# Shaping a nanobody against a DUF3224 protein

The target is a DUF3224 domain-containing protein from Sphingomonadaceae.

Target sequence: MTVAVKGVLGADEALSGSLTQYSDGGTIELFGGARTHCVGSFTYKRGAKDALFGRGMLVCDDRRSGPFSFALKGMKHGSGTGTLSGQPYSFTF

Starting nanobody, numbered sequentially along the chain: QVQLQESGGGLVQPGGSLRLSCAASGFTVSHFIMSWVRQAPGEGREWVSSIIGPGARTYYADSVKGRFTIARDNVKNTLYLLMDSLKSDDTAVYYCARSAGFSPTSAYSWGQGTQVTVSS

Backbone model:
Amino acid sequence: MTVAVKGVLGADEALSGSLTQYSDGGTIELFGGARTHCVGSFTYKRGAKDALFGRGMLVCDDRRSGPFSFALKGMKHGSGTGTLSGQPYSFTF
Amino acid sequence: QVQLQESGGGLVQPGGSLRLSCAASGFTVSHFIMSWVRQAPGEGREWVSSIIGPGARTYYADSVKGRFTIARDNVKNTLYLLMDSLKSDDTAVYYCARSAGFSPTSAYSWGQGTQVTVSS
Repeated sequence: MTVAVKGVLGADEALSGSLTQYSDGGTIELFGGARTHCVGSFTYKRGAKDALFGRGMLVCDDRRSGPFSFALKGMKHGSGTGTLSGQPYSFTF
Repeated sequence: QVQLQESGGGLVQPGGSLRLSCAASGFTVSHFIMSWVRQAPGEGREWVSSIIGPGARTYYADSVKGRFTIARDNVKNTLYLLMDSLKSDDTAVYYCARSAGFSPTSAYSWGQGTQVTVSS
């Protein structure tokens, strides 16, 4: 199941892309400026009260990388955060 | 239960070729970043190559670029490393990983490794 993603890297670099969920985890793809073409993978973790989270790593064509996590709000929506070589980003879907 | 099983290592002369295989179970290889990581005697682990996502984007360490090819077979749920023009510096245990990035240490799961020895 693939959903559209929107986000921001740092102060003002707009991100767009997609998040694809499978039963065993999934992928995220994010695009921003010309240097920002990134893909990641994640697995699921259970949190408090059986809340479901994704945790993974994002890697970019220019070799920037960093961890991310997201929380699901139902099957199709959620929000997350991460870092790319120390620079924060956030996204929603 | 996630499992990764490497095979295909061996003794080969400089300039030779090998194909390593990594059979995966408990997850689908095309859903994740899959990597080869190697460890030479007395050294830390070195990231070698990764294949990412449904589009099968591939990445290589500079030391192997042009000589090694990462591939996967989604029907067999298997990852491959095709190694050509082997050098003595390629001697190492090669590990298959369901990785979290290009790091030699960030992985969700690892295989037990397969030995590659390049010696005349």

All structures and binding effects here are computed rather than measured, and may be mistaken.

## CDR1 and its neighbours

Problem 1. The binder's Phe32 rests against target Asp24, Gly25, Ser41 and Thr43. What does tyrosine in place of Phe32 do?

Solution. Predicted affinity is lower, so the starting sequence remains the working design. The model cannot place this variant reliably, leaving the cost of the added hydroxyl unexplained.

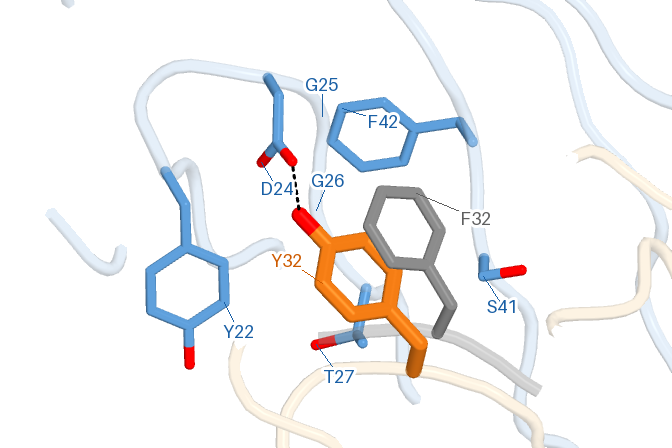
Tyrosine (orange) in place of Phe32 (gray), with target residues in blue, including Asp24, Gly25 and Ser41. Here and below, any dashes link polar atoms that lie close in one sampled model; the text goes by what most predictions agree on, which may be fewer bonds.

Problem 2. Next to Phe32, the binder's His31 touches target Tyr22 and hydrogen-bonds to target Asp24. What follows from arginine in place of His31 together with tyrosine in place of Phe32?

Solution. The pair underperforms severely in silico and is dropped. Again no dependable pose emerges. The loss exceeds that from tyrosine alone, suggesting that arginine adds its own harm.

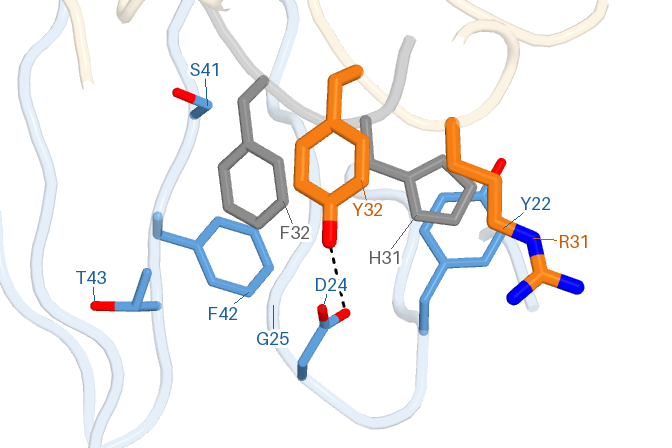
Arginine in place of His31 and tyrosine in place of Phe32, near target Tyr22, Asp24 and Ser41.

Problem 3. The binder's Ile33 lies against target Gly40 and Ser41. How does leucine in place of Ile33 fare?

Solution. Predicted affinity is higher, and Leu33 enters the working design. Its backbone hydrogen-bonds to target Ser41, while binder His31 and Tyr59 gain packing against target Asp24 and Val39, respectively. Leucine branches farther from the backbone than isoleucine, which may let the main chain approach the target strand.

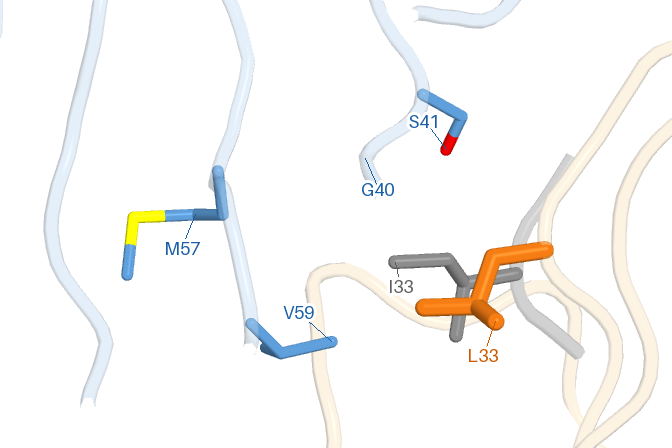
Leucine in place of Ile33, with target Gly40, Ser41, Met57 and Val59.

Problem 4. Binder Phe32 now contacts target Asp24 and Gly25, and binder Ala100, in CDR3, grazes target Met57. What happens with tyrosine in place of Phe32 and leucine in place of Ala100?

Solution. This variant is less likely to bind, by the model, and is set aside. Tyr32 only brushes the target, and Leu100 adds no firm contact. Looser packing at position 32 is a plausible cause, though this trial does not separate the substitutions.

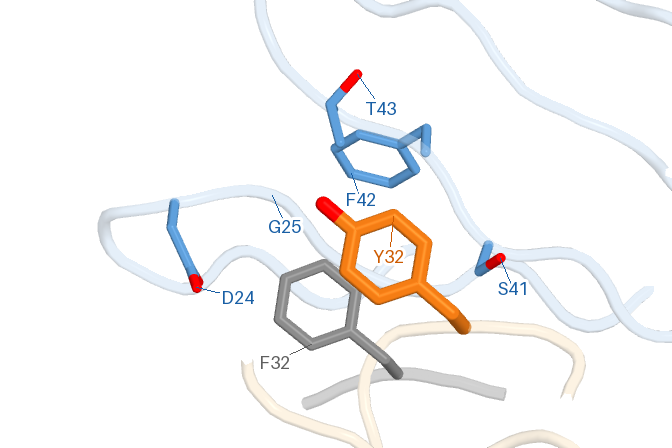
Tyrosine in place of Phe32, with target Asp24, Gly25, Ser41 and Thr43.

Problem 5. Binder Phe32 covers target Asp24 and Gly25, while binder Phe102 meets target Val59. What about methionine in place of both Phe32 and Phe102?

Solution. The combination is predicted to be damaging, so both rings stay. Met32 makes only glancing contacts, although Met102 still reaches target Val59. A flexible chain may replace a flat ring poorly, but neither substitution can be blamed alone.

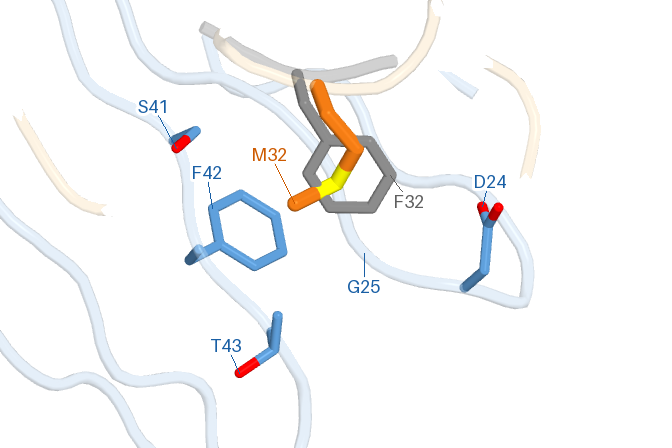
Methionine in place of Phe32, near target Asp24, Phe42 and Thr43.

## CDR2 and CDR3 on the target's strands

Problem 6. Binder Tyr59 contacts target Val39 and Asp61, and binder Ser99 skims target Ser41. What comes of phenylalanine in place of Tyr59 with aspartate in place of Ser99?

Solution. The pair outperforms the working design in silico, and both are carried forward. Phe59 lies against target Val39 and Val59, Asp99 hydrogen-bonds to target Ser41, and binder Ile52 also reaches that serine. A nonpolar ring suits valines and a carboxylate suits a hydroxyl, so either or both could be responsible.

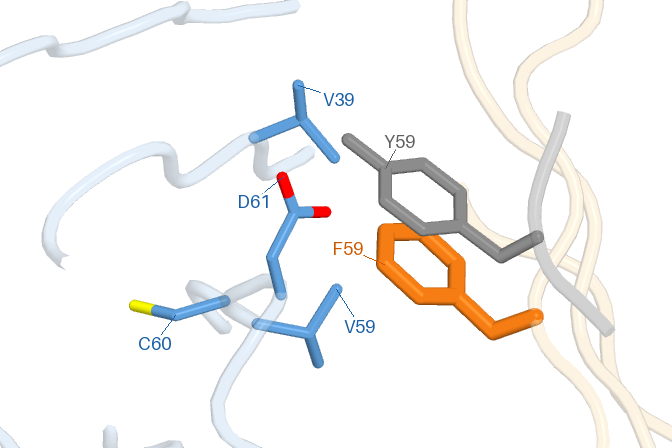
Phenylalanine in place of Tyr59, with target Val39, Val59 and Asp61.

Problem 7. Binder Ala56 has no lasting target contact, whereas binder Phe102 leans on target Val59 and Arg63. How does arginine in place of both Ala56 and Phe102 perform?

Solution. Predicted affinity is lower, and neither is kept. Arg56 finds no steady partner, Arg102 sits beside target Arg63, and binder Trp47 loses its contact with that residue. Repulsion between the positive charges probably contributes.

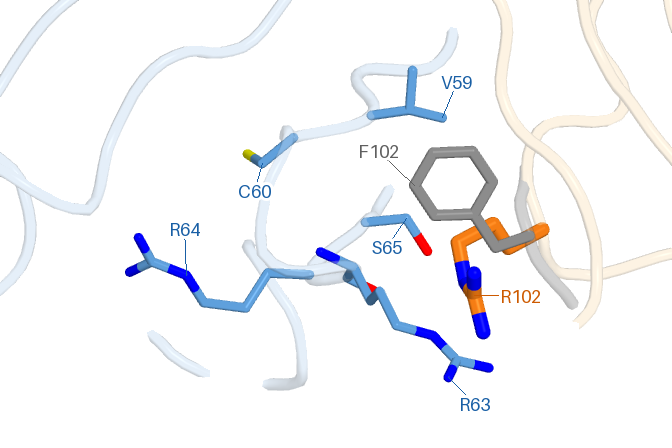
Arginine in place of Phe102, with target Val59, Arg63 and Ser65.

Problem 8. The binder's Phe59 spans target Val39 and Val59. What is the effect of valine in place of Phe59?

Solution. It underperforms in silico, and Phe59 stays. The smaller side chain loses both contacts and merely grazes target Asp61. This position seems to need reach as well as hydrophobicity.

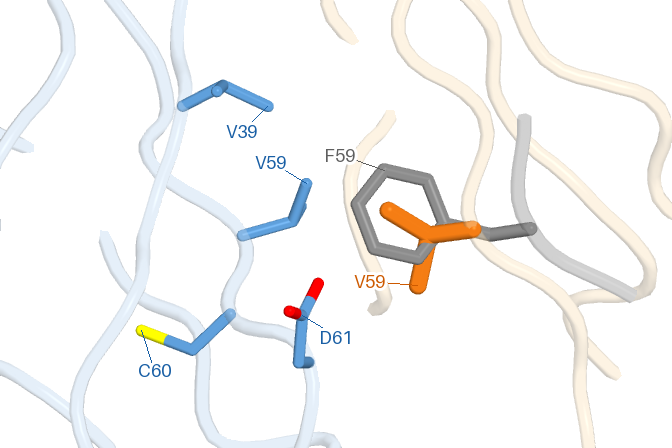
Valine in place of Phe59, with target Val39, Val59 and Asp61.

Problem 9. The binder's Ile52 sits over target Val39, Gly40 and Ser41. What does threonine in place of Ile52 change?

Solution. It is predicted to be tolerated, without gain, so Ile52 remains. Thr52 keeps only the contact with target Val39, and binder Phe59 trades that valine for target Cys60. The lost contacts may be minor, or offset by the rearrangement.

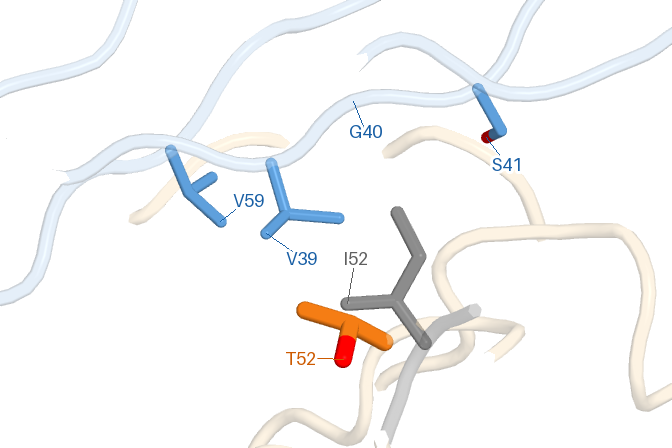
Threonine in place of Ile52, with target Val39, Gly40 and Ser41.

## Around target Asp24 and Met57

Problem 10. The backbone of binder Thr28 hydrogen-bonds to target Asp24. How does arginine in place of Thr28 compare?

Solution. Predicted affinity is about the same, and Thr28 is retained. Arg28 makes the same backbone bond and forms no salt bridge, which probably explains why the side chain matters little.

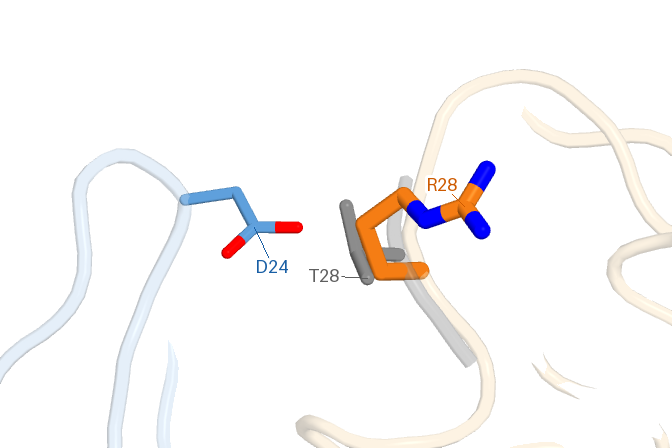
Arginine in place of Thr28, with target Asp24.

Problem 11. The binder's Ala100 lightly touches target Met57. What results from tyrosine in place of Ala100?

Solution. The variant is about as likely to bind, by the model, and is not adopted. Even this large ring only brushes target Met57, so extra bulk apparently finds no pocket to fill.

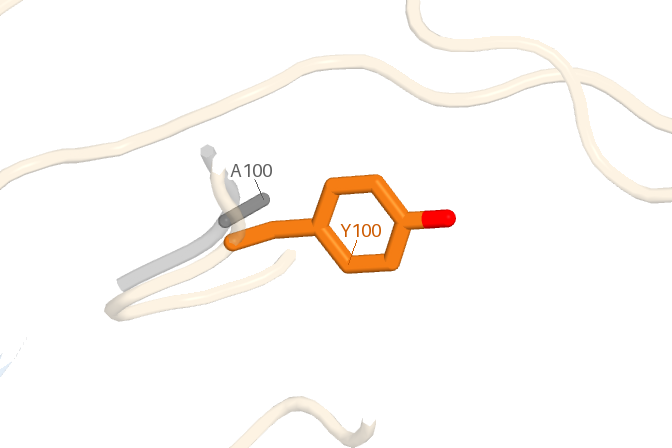
Tyrosine in place of Ala100, with no target residue near enough to draw.

Problem 12. The binder's Ser106 also makes marginal contact with target Met57. What does glutamate in place of Ser106 do?

Solution. It is predicted to be advantageous and joins the working design. Glu106 has no stable target contact, though binder Phe102 gains one with target Ser65. That contact also appeared in trials 9 and 11 without benefit, so the contacts do not explain the gain. Loop shape or longer-range electrostatics might.

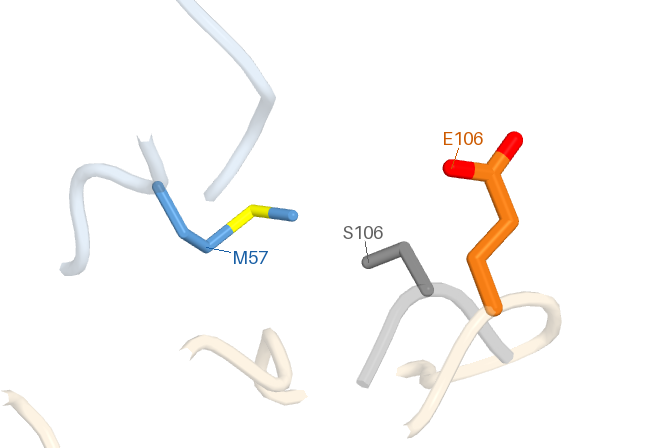
Glutamate in place of Ser106, with target Met57.

## From target Ser65 across to Tyr22

Problem 13. Binder Phe102 now lies along target Val59, Arg63 and Ser65, with a backbone hydrogen bond to the serine. How does glutamine in place of Phe102 fare?

Solution. Binding is less likely, by the model, so Phe102 stays. Gln102 holds no consistent contact, and binder Leu33 loses target Met57. A flexible polar chain presumably cannot supply the ring's broad packing surface.

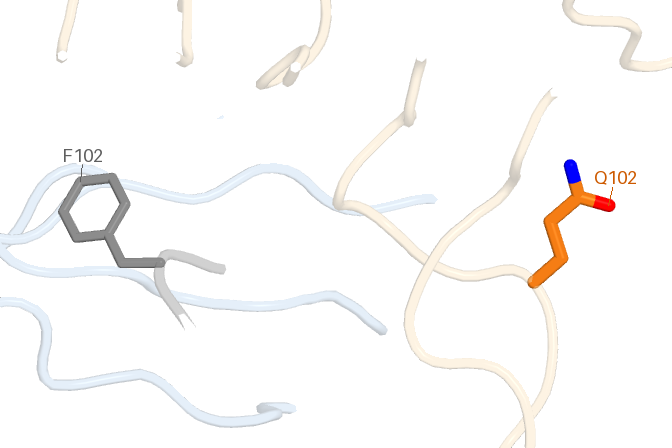
Glutamine in place of Phe102, with the old binder overlaid on the new pose and no target residue near enough to draw.

Problem 14. Binder Leu33 touches target Met57 and Val59, and its backbone bonds to target Ser41. What happens with histidine in place of Leu33?

Solution. Predicted affinity is much lower, and Leu33 is kept. His33 preserves the backbone bond and the valine contact but loses target Met57. Binder Phe32, Phe59 and Phe102 each lose an interaction too, suggesting that a polar ring on this hydrophobic patch unsettles all three loops.

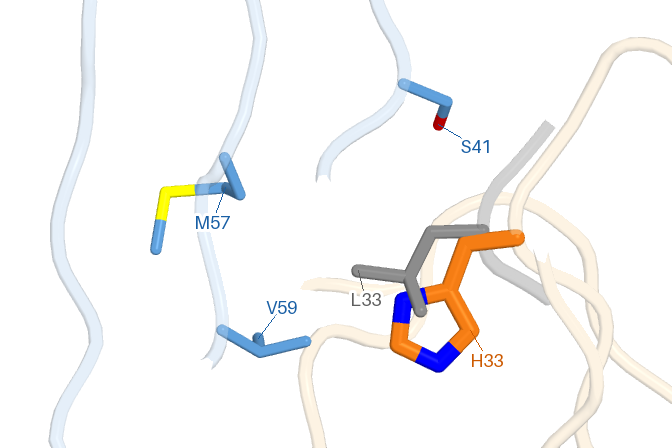
Histidine in place of Leu33, with target Ser41, Met57 and Val59.

Problem 15. Binder His31 rests on target Tyr22 and hydrogen-bonds to target Asp24. What follows from asparagine in place of His31?

Solution. The substitution is predicted to be highly damaging and is discarded. Asn31 still meets the tyrosine, but the hydrogen bond is gone. Asparagine can donate such bonds, so it probably lacks the necessary reach or geometry here.

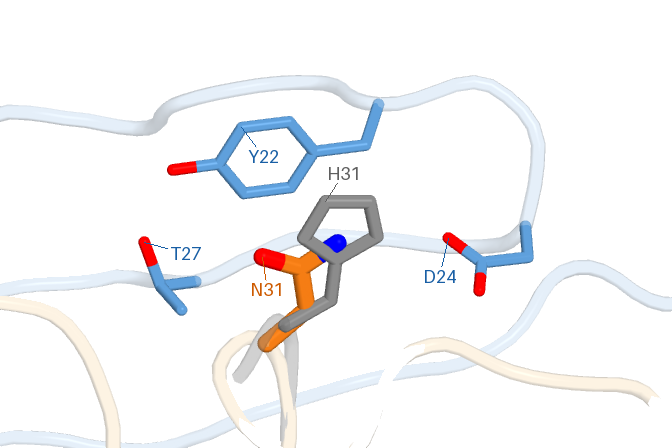
Asparagine in place of His31, with target Tyr22, Asp24 and Thr27.

Problem 16. The binder's Arg98 just reaches target Thr43. What is the effect of asparagine in place of Arg98?

Solution. The variant underperforms in silico, so Arg98 remains. Asn98 has no steady target partner, and binder Phe102 loses its backbone bond to target Ser65, although binder Tyr108 gains contact with target Thr43. Arg98 may act indirectly, supporting CDR3 from its base.

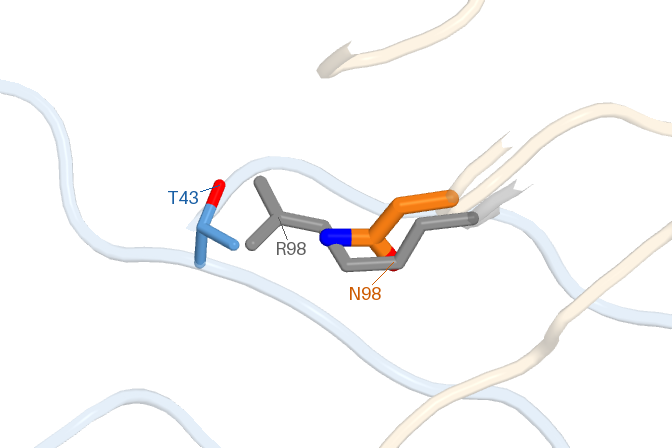
Asparagine in place of Arg98, with target Thr43.

Problem 17. The binder's Pro54 grazes target Tyr22. How does leucine in place of Pro54 compare?

Solution. Predicted affinity is essentially unchanged, and Pro54 stays. Leu54 touches the tyrosine just as faintly, suggesting that this position contributes little.

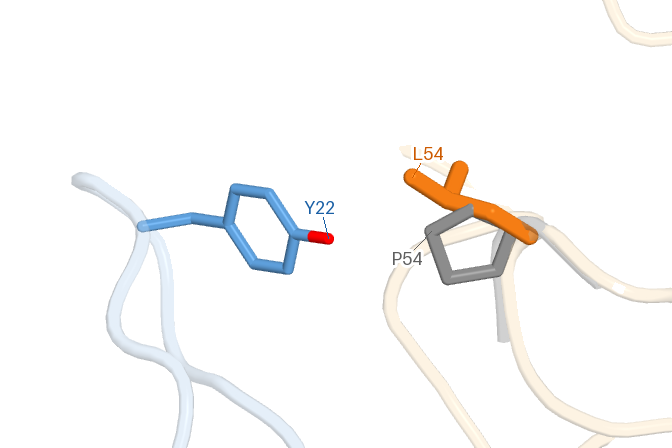
Leucine in place of Pro54, with target Tyr22.

## The whole interface

The best design overall carries leucine in place of Ile33, phenylalanine in place of Tyr59, aspartate in place of Ser99 and glutamate in place of Ser106. Its predicted affinity is far higher than the starting nanobody's, and its interface is modelled with moderate confidence.

Final sequence: QVQLQESGGGLVQPGGSLRLSCAASGFTVSHFLMSWVRQAPGEGREWVSSIIGPGARTFYADSVKGRFTIARDNVKNTLYLLMDSLKSDDTAVYYCARDAGFSPTEAYSWGQGTQVTVSS

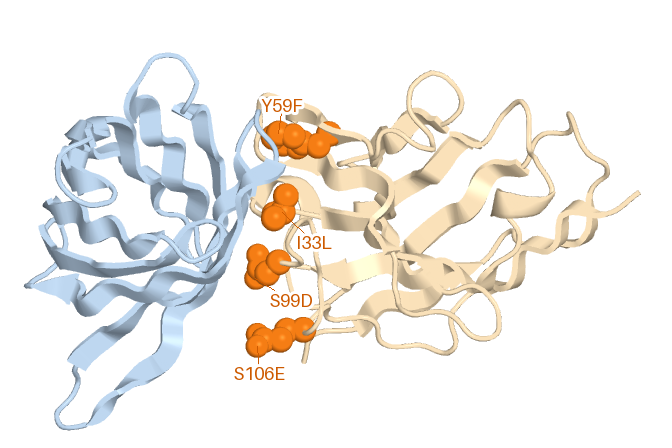
The final complex, with the target pale blue, the binder pale orange and the substituted side chains as orange spheres.

The predictions favor a binder that covers target Val39, Met57 and Val59 with nonpolar side chains: leucine at binder position 33 and phenylalanine at 59 and 102. Near target Asp24, they favor a hydrogen-bonding histidine at 31 and phenylalanine at 32. Target Ser41 is engaged by the binder's Leu33 backbone and by Asp99, although the aspartate was never tested alone. Binder Arg57 and Asp62, both unvaried, form modelled salt bridges with target Asp61 and Arg63, respectively. Binder Arg98 and Glu106 are preferred despite little direct contact.

The predictions disfavor tyrosine at binder position 32, asparagine at 31, histidine at 33, a short side chain at 59, and glutamine or probably a positive charge at 102. The larger side chains tried at 28, 54 and 100 bring no expected benefit.